A protein surface that mixes exposed hydrophobic side chains with charged ones sets a binder two tasks. It must cover the nonpolar groups closely enough to displace water, yet leave each charge and backbone amide either solvated or paired. The archaeal hydrogenase maturation factor HypA presents such a site, formed mainly by strands and a connecting loop, where methionine, phenylalanine and leucine lie among aspartate, arginine and threonine. The binder considered here is a nanobody (VHH). Every structure and every effect on binding described below comes from computation, and none from experiment.

Target sequence: MHDAVIAKSILRDLEQYGSIKKAYLEIGELFGIEPDHLLEHLKEVSDIEFDVVQSKSEVICKDCKFKGQANITMRMHDFVLYDCPKCGSSVEVIKGDKIIIVKVEK

Starting nanobody: DVQLVESGGGSVQAGGSLRLSCAASGKLSNIKAVGWFRQAPGKEREGVAAGFVRRRTFYYADSVKGRFTVSLDNAENTVYLQMNSLKPEDTALYYCAAELPRSDNYDYPDNADYWGQGTQVTVSS

Computed backbone of the complex, before any changes:
Amino acid sequence: MHDAVIAKSILRDLEQYGSIKKAYLEIGELFGIEPDHLLEHLKEVSDIEFDVVQSKSEVICKDCKFKGQANITMRMHDFVLYDCPKCGSSVEVIKGDKIIIVKVEK
Amino acid sequence: DVQLVESGGGSVQAGGSLRLSCAASGKLSNIKAVGWFRQAPGKEREGVAAGFVRRRTFYYADSVKGRFTVSLDNAENTVYLQMNSLKPEDTALYYCAAELPRSDNYDYPDNADYWGQGTQVTVSS
């Protein structure tokens, strides 16, 4: 269900490009879906070829001023538990919590 | 280091409840984060609930949200998973896992995962 909603949203966003053969997606490591799971669902509902890669996060800790990749504490099916790798406090996400369409091919 | 031992699994009819326990070999205050994971036969292991011990903030997978609840008992050094409104698709081997705080002796944190051996939950229709 959750993966299907995400896949449908991606396909809706791709409509702006017209008829395409292949799309390249980037999934932030803090987004709560595994690349292989998303790809599997996309194949079920579309003939478009997908290339899906995972990207590193960038976070800022207001407590200790750390800036860099988040510490991933635990990865769940639908979400990721993460914090500051220096002090363990909550962090503000600069990037790595979204799915991005990198490019398309016709 | 910490050892984790799960218990409380068993067989139950759909709609029933079970409470799983995860007994830790040390104080819960020395644990940074805890999580509950499950693995059904032929499937990949999936996390169903996790959170930070000190902040007492817990998060749940959509498939169990509203039905499962994590709680802590510091006196017994035990983490619980209360499972209500159980469904056949909840049938799995359930594990608890913990992450400890990083040592100040390192320049940056390492991931440290400690896992129990699991307890079986079987939900019949």

Residues are numbered sequentially along each chain, without an antibody numbering scheme. In the starting model, the nanobody's CDR2 loop lays Ala50 against target Met76, Phe52 against target Leu81 and Asp83, and Tyr59 against target Phe79 and Leu81. Lys32 in CDR1 forms a salt bridge with target Asp83, Glu99 in CDR3 rests on target Thr73, and the framework adds further contacts. Each variant is made from, and compared with, the best design so far, called the template.

The first variant combines p.Tyr106Thr and p.Asp110Glu in CDR3, and it is expected to be a stronger binder than the starting design. One mutation replaces an aromatic ring with a small polar group, and the other lengthens an acidic side chain by a methylene. Neither position holds a persistent contact with HypA before or after, so the contacts do not explain the gain. Both mutations enter the template.

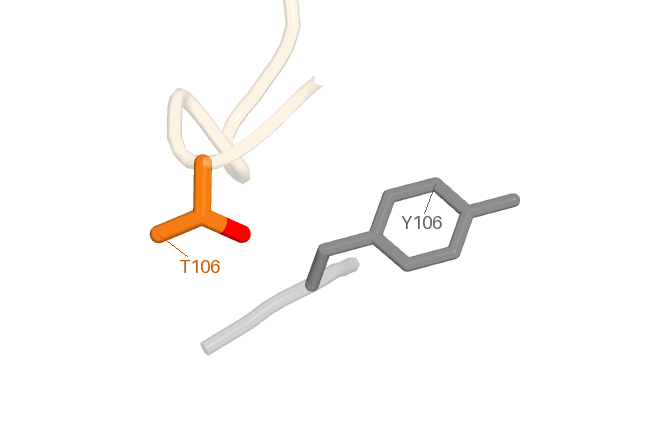
Close-up of p.Tyr106Thr, with the old side chain gray and the new one orange; target residues are blue in these views, but none is near enough to appear here. Only one of the repeated predictions is pictured each time, with dashes for its possible hydrogen bonds; a bond that most other predictions lack is treated as absent in the text.

Pairing p.Phe52Ser with p.Tyr59Met in CDR2 gives what is expected to be a much weaker binder. In the template, Phe52 lies across target Thr73, Leu81, Tyr82 and Asp83, while Tyr59 covers target Phe79 and Leu81. The variant cannot be placed reliably on HypA, so its contacts are unknown. Removing both rings probably strips much of the cover from this patch, although the two effects cannot be separated.

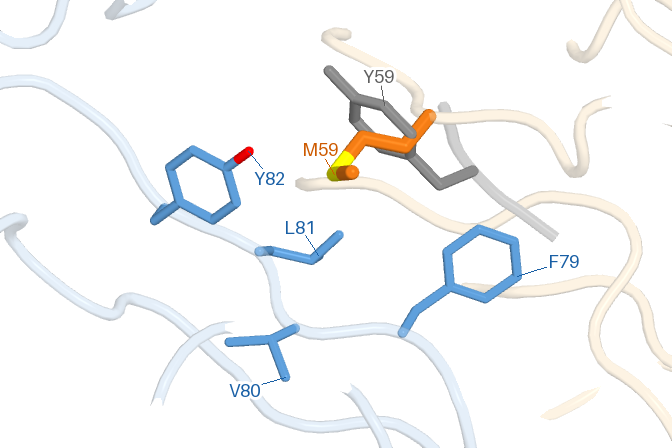
The p.Tyr59Met mutation beside target Phe79, Val80, Leu81 and Tyr82.

With p.Gly35Ile in CDR1 and p.Phe52Met in CDR2, the nanobody is expected to be a far weaker binder. No dependable model of the complex emerges. Methionine keeps position 52 hydrophobic but lacks the flat, rigid face of phenylalanine. Gly35 only grazes target Met74, and a branched side chain there may crowd its surroundings. Either change could be responsible.

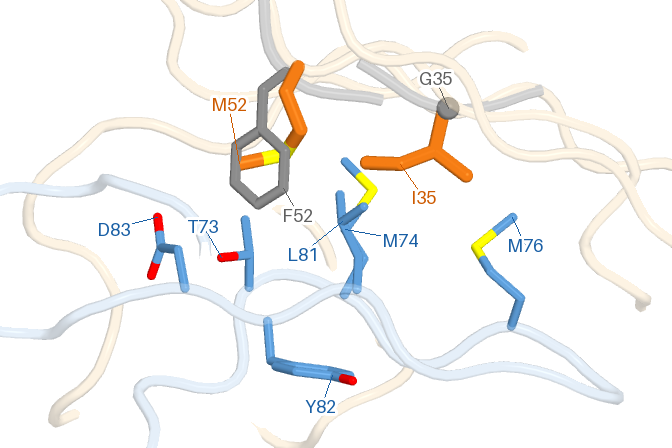
The p.Phe52Met and p.Gly35Ile mutations with target Thr73, Met74, Met76, Leu81, Tyr82 and Asp83.

The next variant carries p.Phe52Arg and p.Ala98Thr, and is expected to be a much weaker binder. Its position on the target is uncertain. An arginine at 52 might in principle pair with target Asp83, but it also brings a charge to where the ring covered target Leu81. Threonine adds bulk and a hydroxyl at a CDR3 position that only brushes target Met74.

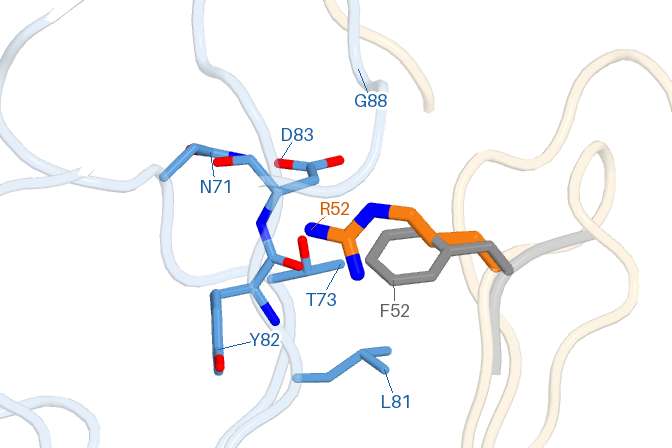
The p.Phe52Arg mutation among target Asn71, Thr73, Leu81, Tyr82, Asp83 and Gly88.

Two CDR1 mutations, p.Lys32Arg and p.Gly35Phe, together yield what is expected to be a far weaker binder. The template's Lys32 lies against target Thr73 and pairs with target Asp83. Arginine preserves the charge, but its broad guanidinium group may not suit that geometry, and a ring may find no room where Gly35 sat near target Met74. With no trustworthy structure for the variant, both explanations remain tentative.

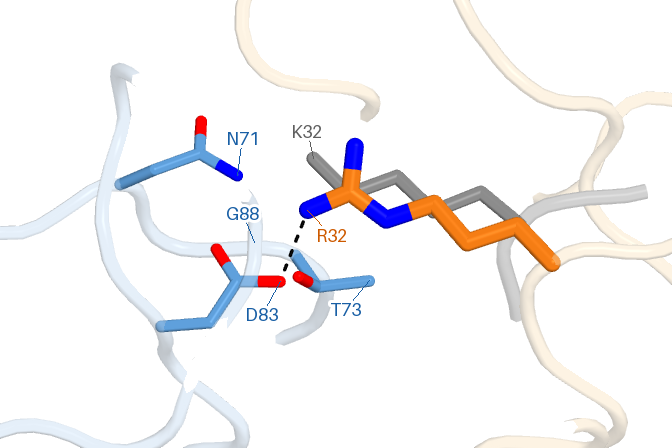
The p.Lys32Arg mutation near target Asn71, Thr73, Asp83 and Gly88.

When p.Arg55Leu in CDR2 accompanies p.Asn105Leu in CDR3, the result is expected to be a much weaker binder. In the template, Arg55 donates a hydrogen bond to the backbone of target Gly88, and Asn105 rests against target Asn71. The variant has no well-defined binding mode. Both partners are polar, and a leucine side chain presumably offers them a poor substitute for water.

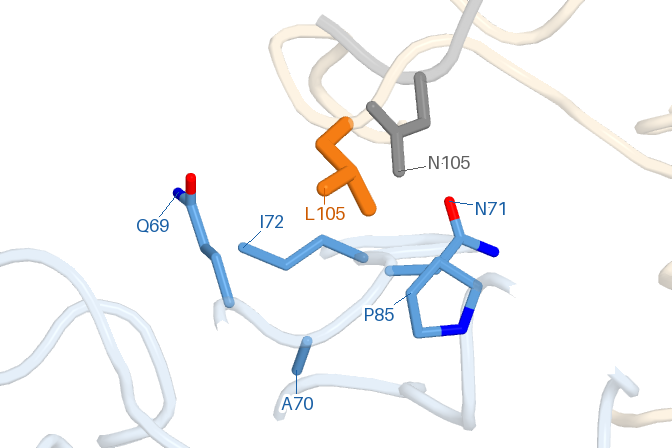
The p.Asn105Leu mutation with target Gln69, Ala70, Asn71, Ile72 and Pro85.

A variant bearing p.Arg55Leu alone is expected to be a weaker binder than the template. It too lacks a reliable placement, but leucine's side chain cannot donate the hydrogen bond to target Gly88, which is a likely cause. The penalty is smaller than for the preceding pair, suggesting that p.Asn105Leu adds a cost of its own there.

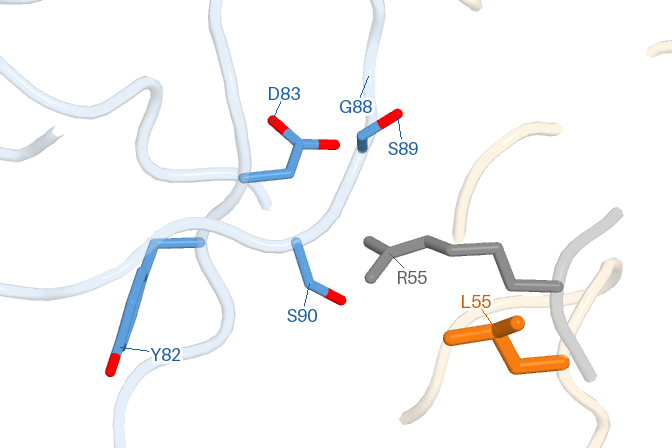
The p.Arg55Leu mutation beside target Tyr82, Asp83, Gly88, Ser89 and Ser90.

Combining p.Ala33Val in CDR1 with p.Phe52Asp produces a variant expected to be a far weaker binder. The template's Ala33 sits at the fringe of target Thr73, Met74 and Leu81, where valine would need more room. Aspartate at 52 removes the ring and could repel target Asp83. These are inferences from the template, since the new complex cannot be modelled with confidence.

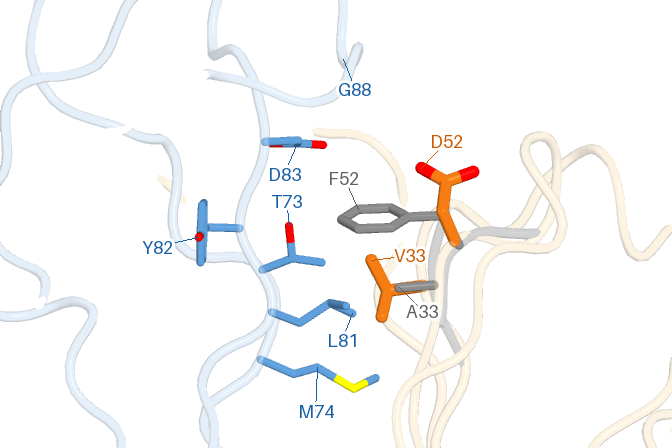
The p.Phe52Asp and p.Ala33Val mutations with target Thr73, Met74, Leu81, Tyr82 and Asp83.

The variant with p.Phe52Val and p.Tyr59Phe is expected to be a much weaker binder, and its orientation on HypA is unresolved. Position 59, which covers target Phe79 and Leu81 in the template, loses only a hydroxyl. Valine is nonpolar but probably too short to span the surface beneath Phe52, making it the likelier cause, though the pair does not prove this.

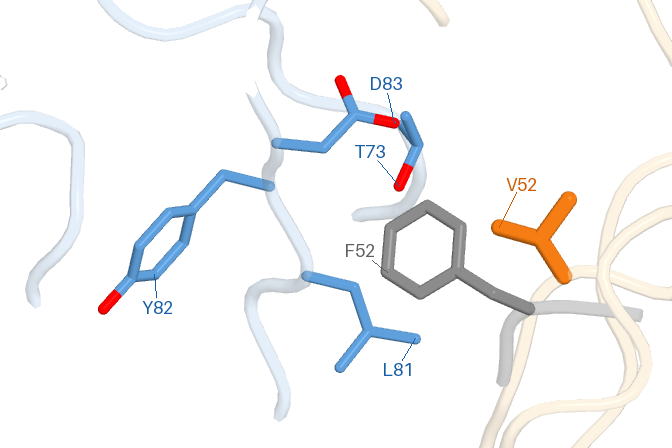
The p.Phe52Val mutation facing target Thr73, Leu81, Tyr82 and Asp83.

The single CDR3 mutation p.Arg102Gly gives what is expected to be a stronger binder. Neither the arginine nor the glycine makes a lasting contact with HypA. Glycine permits backbone angles that other residues disfavor and might let the loop settle more comfortably, but the contacts offer no explanation. This variant becomes the template.

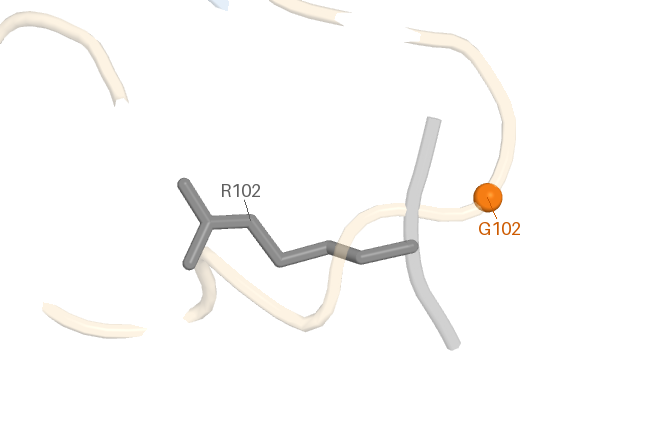
The p.Arg102Gly mutation, with no target residue close enough to be drawn.

Introducing p.Arg54Ser in CDR2 and p.Tyr108Gly in CDR3 is expected to make a weaker binder. Position 54 has no stable partner as either residue. Tyr108, however, leans on target Arg75, and glycine gives up that contact; the nanobody's Ala50 also parts from target Leu81. An aromatic ring is a good neighbor for arginine, so its removal plausibly contributes to the loss.

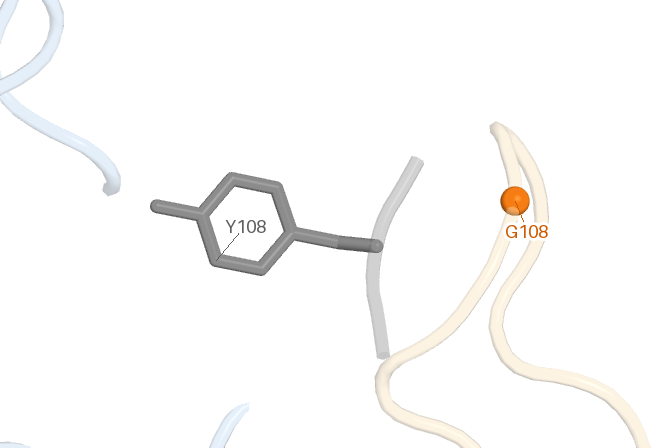
The p.Tyr108Gly mutation, with no target residue near enough to show.

Made on its own, p.Phe52Arg results in a nanobody expected to be a far weaker binder. The ring covers target Thr73, Leu81 and Asp83 in the current template, and with arginine no convincing complex is found. Here the effect belongs to position 52 alone. Any attraction to target Asp83 apparently fails to repay the lost aromatic packing.

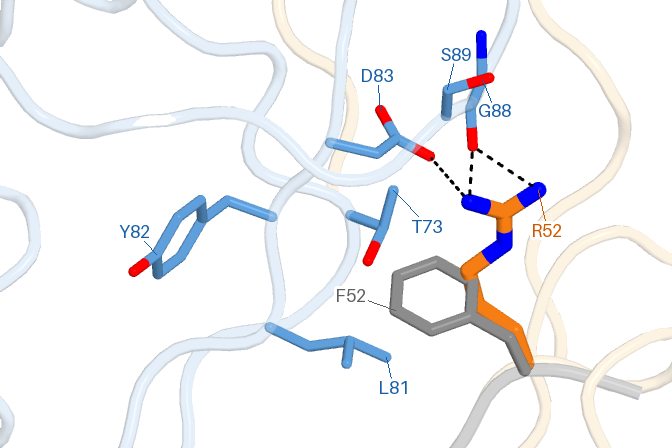
The p.Phe52Arg mutation with target Thr73, Leu81, Tyr82, Asp83, Gly88 and Ser89.

The adjacent CDR3 mutations p.Ala98Val and p.Glu99Arg create a variant that is expected to be a stronger binder. Valine, like alanine, only skims target Met74. Arg99 keeps the glutamate's packing against target Thr73 and adds a hydrogen bond to its backbone, while the nanobody's Thr106 gains contact with target Asn71. Arginine can donate to a backbone carbonyl as a carboxylate cannot, which may explain the gain. Both mutations are carried forward.

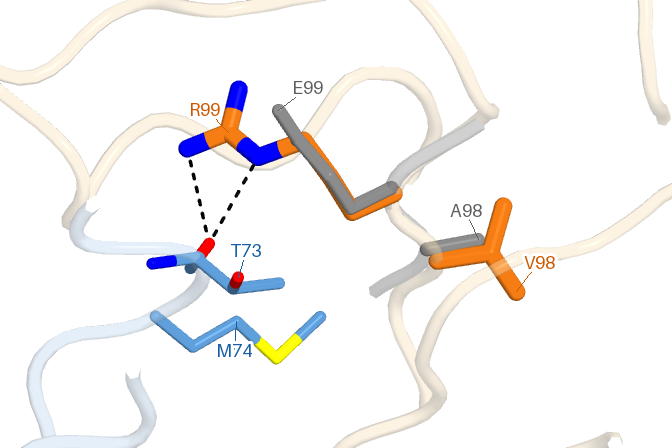
The p.Glu99Arg and p.Ala98Val mutations beside target Thr73 and Met74.

Next, p.Val98Ala restores the earlier alanine while p.Ala112Val enlarges another CDR3 residue, and the variant is expected to be a stronger binder. Position 98 remains marginal to target Met74, whereas position 112 advances from a glancing touch to real packing against it. Valine therefore seems better placed at 112 to meet this flexible, nonpolar side chain. The nanobody's Asn111 also gains a hydrogen bond to the backbone of target Ile72. In exchange, its Ala50, Ala61 and Thr106 lose contact with target Phe79, Asp78 and Asn71, respectively, and its Glu46 approaches the like-charged target Asp78. This variant is the new template.

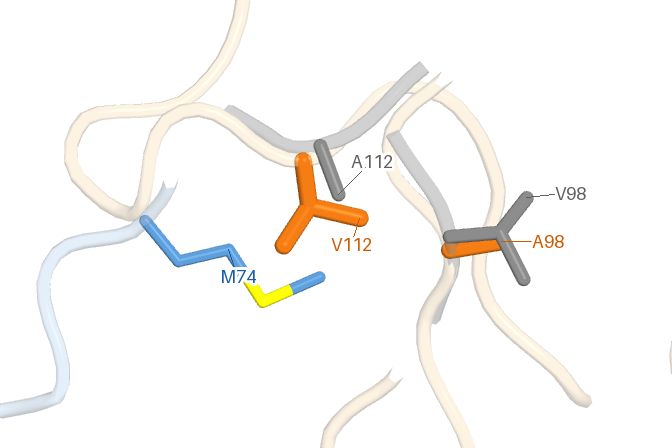
The p.Ala112Val and p.Val98Ala mutations with target Met74.

With p.Tyr59Asp in CDR2, the nanobody is expected to bind about as well as the template. Aspartate still touches target Phe79 but no longer reaches Leu81, and framework Glu46 loses contact with target His77. The tyrosine ring thus appears dispensable in this setting, which hints that position 52 matters more in the earlier pairs that change both. The template keeps Tyr59.

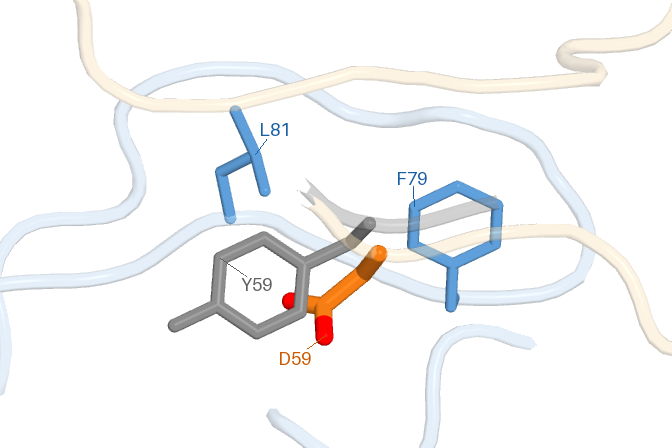
The p.Tyr59Asp mutation next to target Phe79 and Leu81.

A variant joining p.Ala50Leu in CDR2 to p.Val112Gly in CDR3 is expected to be a weaker binder. Leu50 retains the alanine's contacts with target Met76 and Leu81 and extends to Met74, Arg75 and Phe79, while the nanobody's Arg55 gains a hydrogen bond to target Ser90. Yet Gly112 scarcely reaches target Met74, and framework Phe37 and Glu46 separate from target Met76 and His77. Framework Asp62 also replaces Glu46 as the like charge near target Asp78. The added packing seems not to compensate for what is removed or displaced.

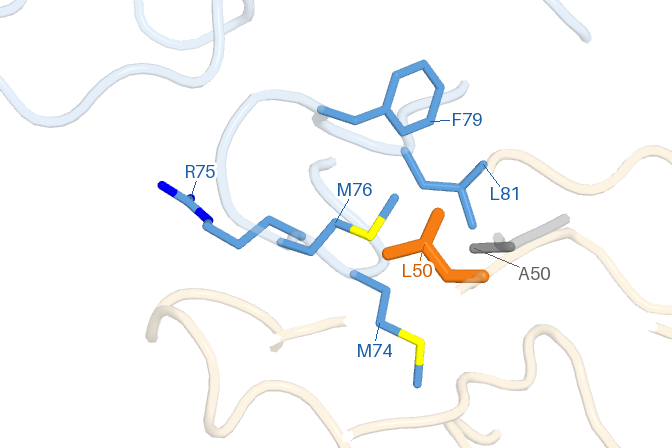
The p.Ala50Leu mutation among target Met74, Arg75, Met76, Phe79 and Leu81.

Together, p.Ala33Ile in CDR1 and p.Glu110Phe in CDR3 are expected to give a weaker binder. Position 110 by now shares a main-chain hydrogen bond with target Arg75, and this survives the change of side chain. Ile33 presses on target Thr73 and Met74, which alanine only brushed, but the nanobody's Lys32 and Phe52 lose their hold on Thr73, and its Asn111 loses the bond to target Ile72. Isoleucine may be displacing useful neighbors, although a cost from Phe110 cannot be excluded.

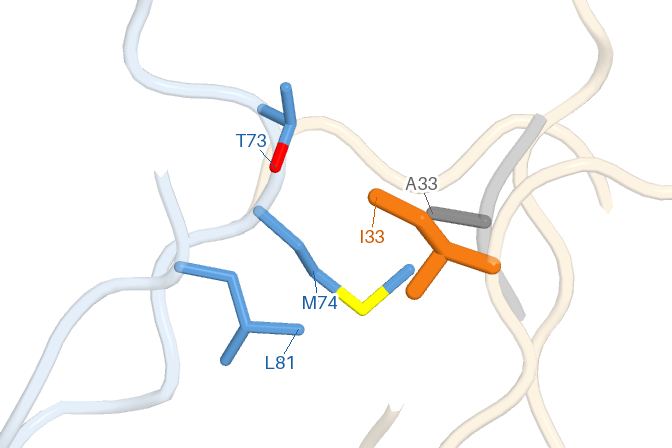
The p.Ala33Ile mutation against target Thr73, Met74 and Leu81.

The best design overall is the template carrying p.Glu99Arg, p.Arg102Gly, p.Tyr106Thr, p.Asp110Glu and p.Ala112Val. It is expected to be a much stronger binder than the starting nanobody, and its interface is modelled with confidence.

Final nanobody: DVQLVESGGGSVQAGGSLRLSCAASGKLSNIKAVGWFRQAPGKEREGVAAGFVRRRTFYYADSVKGRFTVSLDNAENTVYLQMNSLKPEDTALYYCAARLPGSDNTDYPENVDYWGQGTQVTVSS

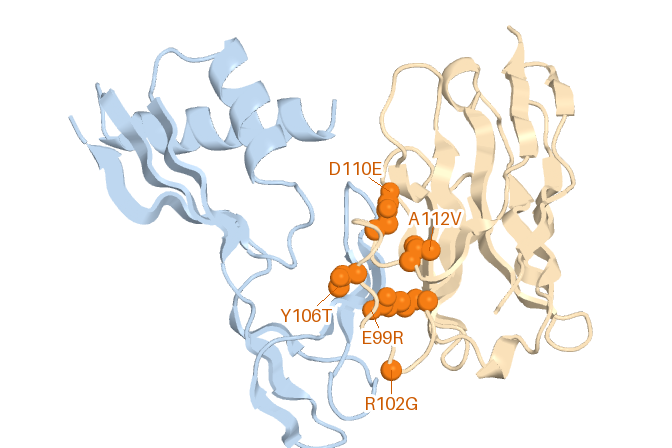
The whole final complex, with HypA pale blue, the nanobody pale orange and the side chains that differ from the start as orange spheres.

For this site, the predictions favor closely fitted nonpolar side chains bordered by polar ones. On the nanobody, that means phenylalanine at 52 over target Thr73 and Leu81, valine at 112 against target Met74, and framework Phe37 against target Met74 and Met76. Around them, long basic side chains appear to suit the polar rim: Lys32 pairs with target Asp83, Arg55 bonds to the backbone of target Gly88, and Arg99 lies on target Thr73. The nanobody's Gly47, Glu110 and Asn111 add hydrogen bonds to the target backbone. Glycine is preferred to arginine at 102, and position 59 tolerates aspartate. The predictions argue against replacing Phe52 or putting leucine at 55. Less firmly, because these changes occur only in pairs, they also disfavor removing the ring at 108 or enlarging the small residues at 33, 35 and 50.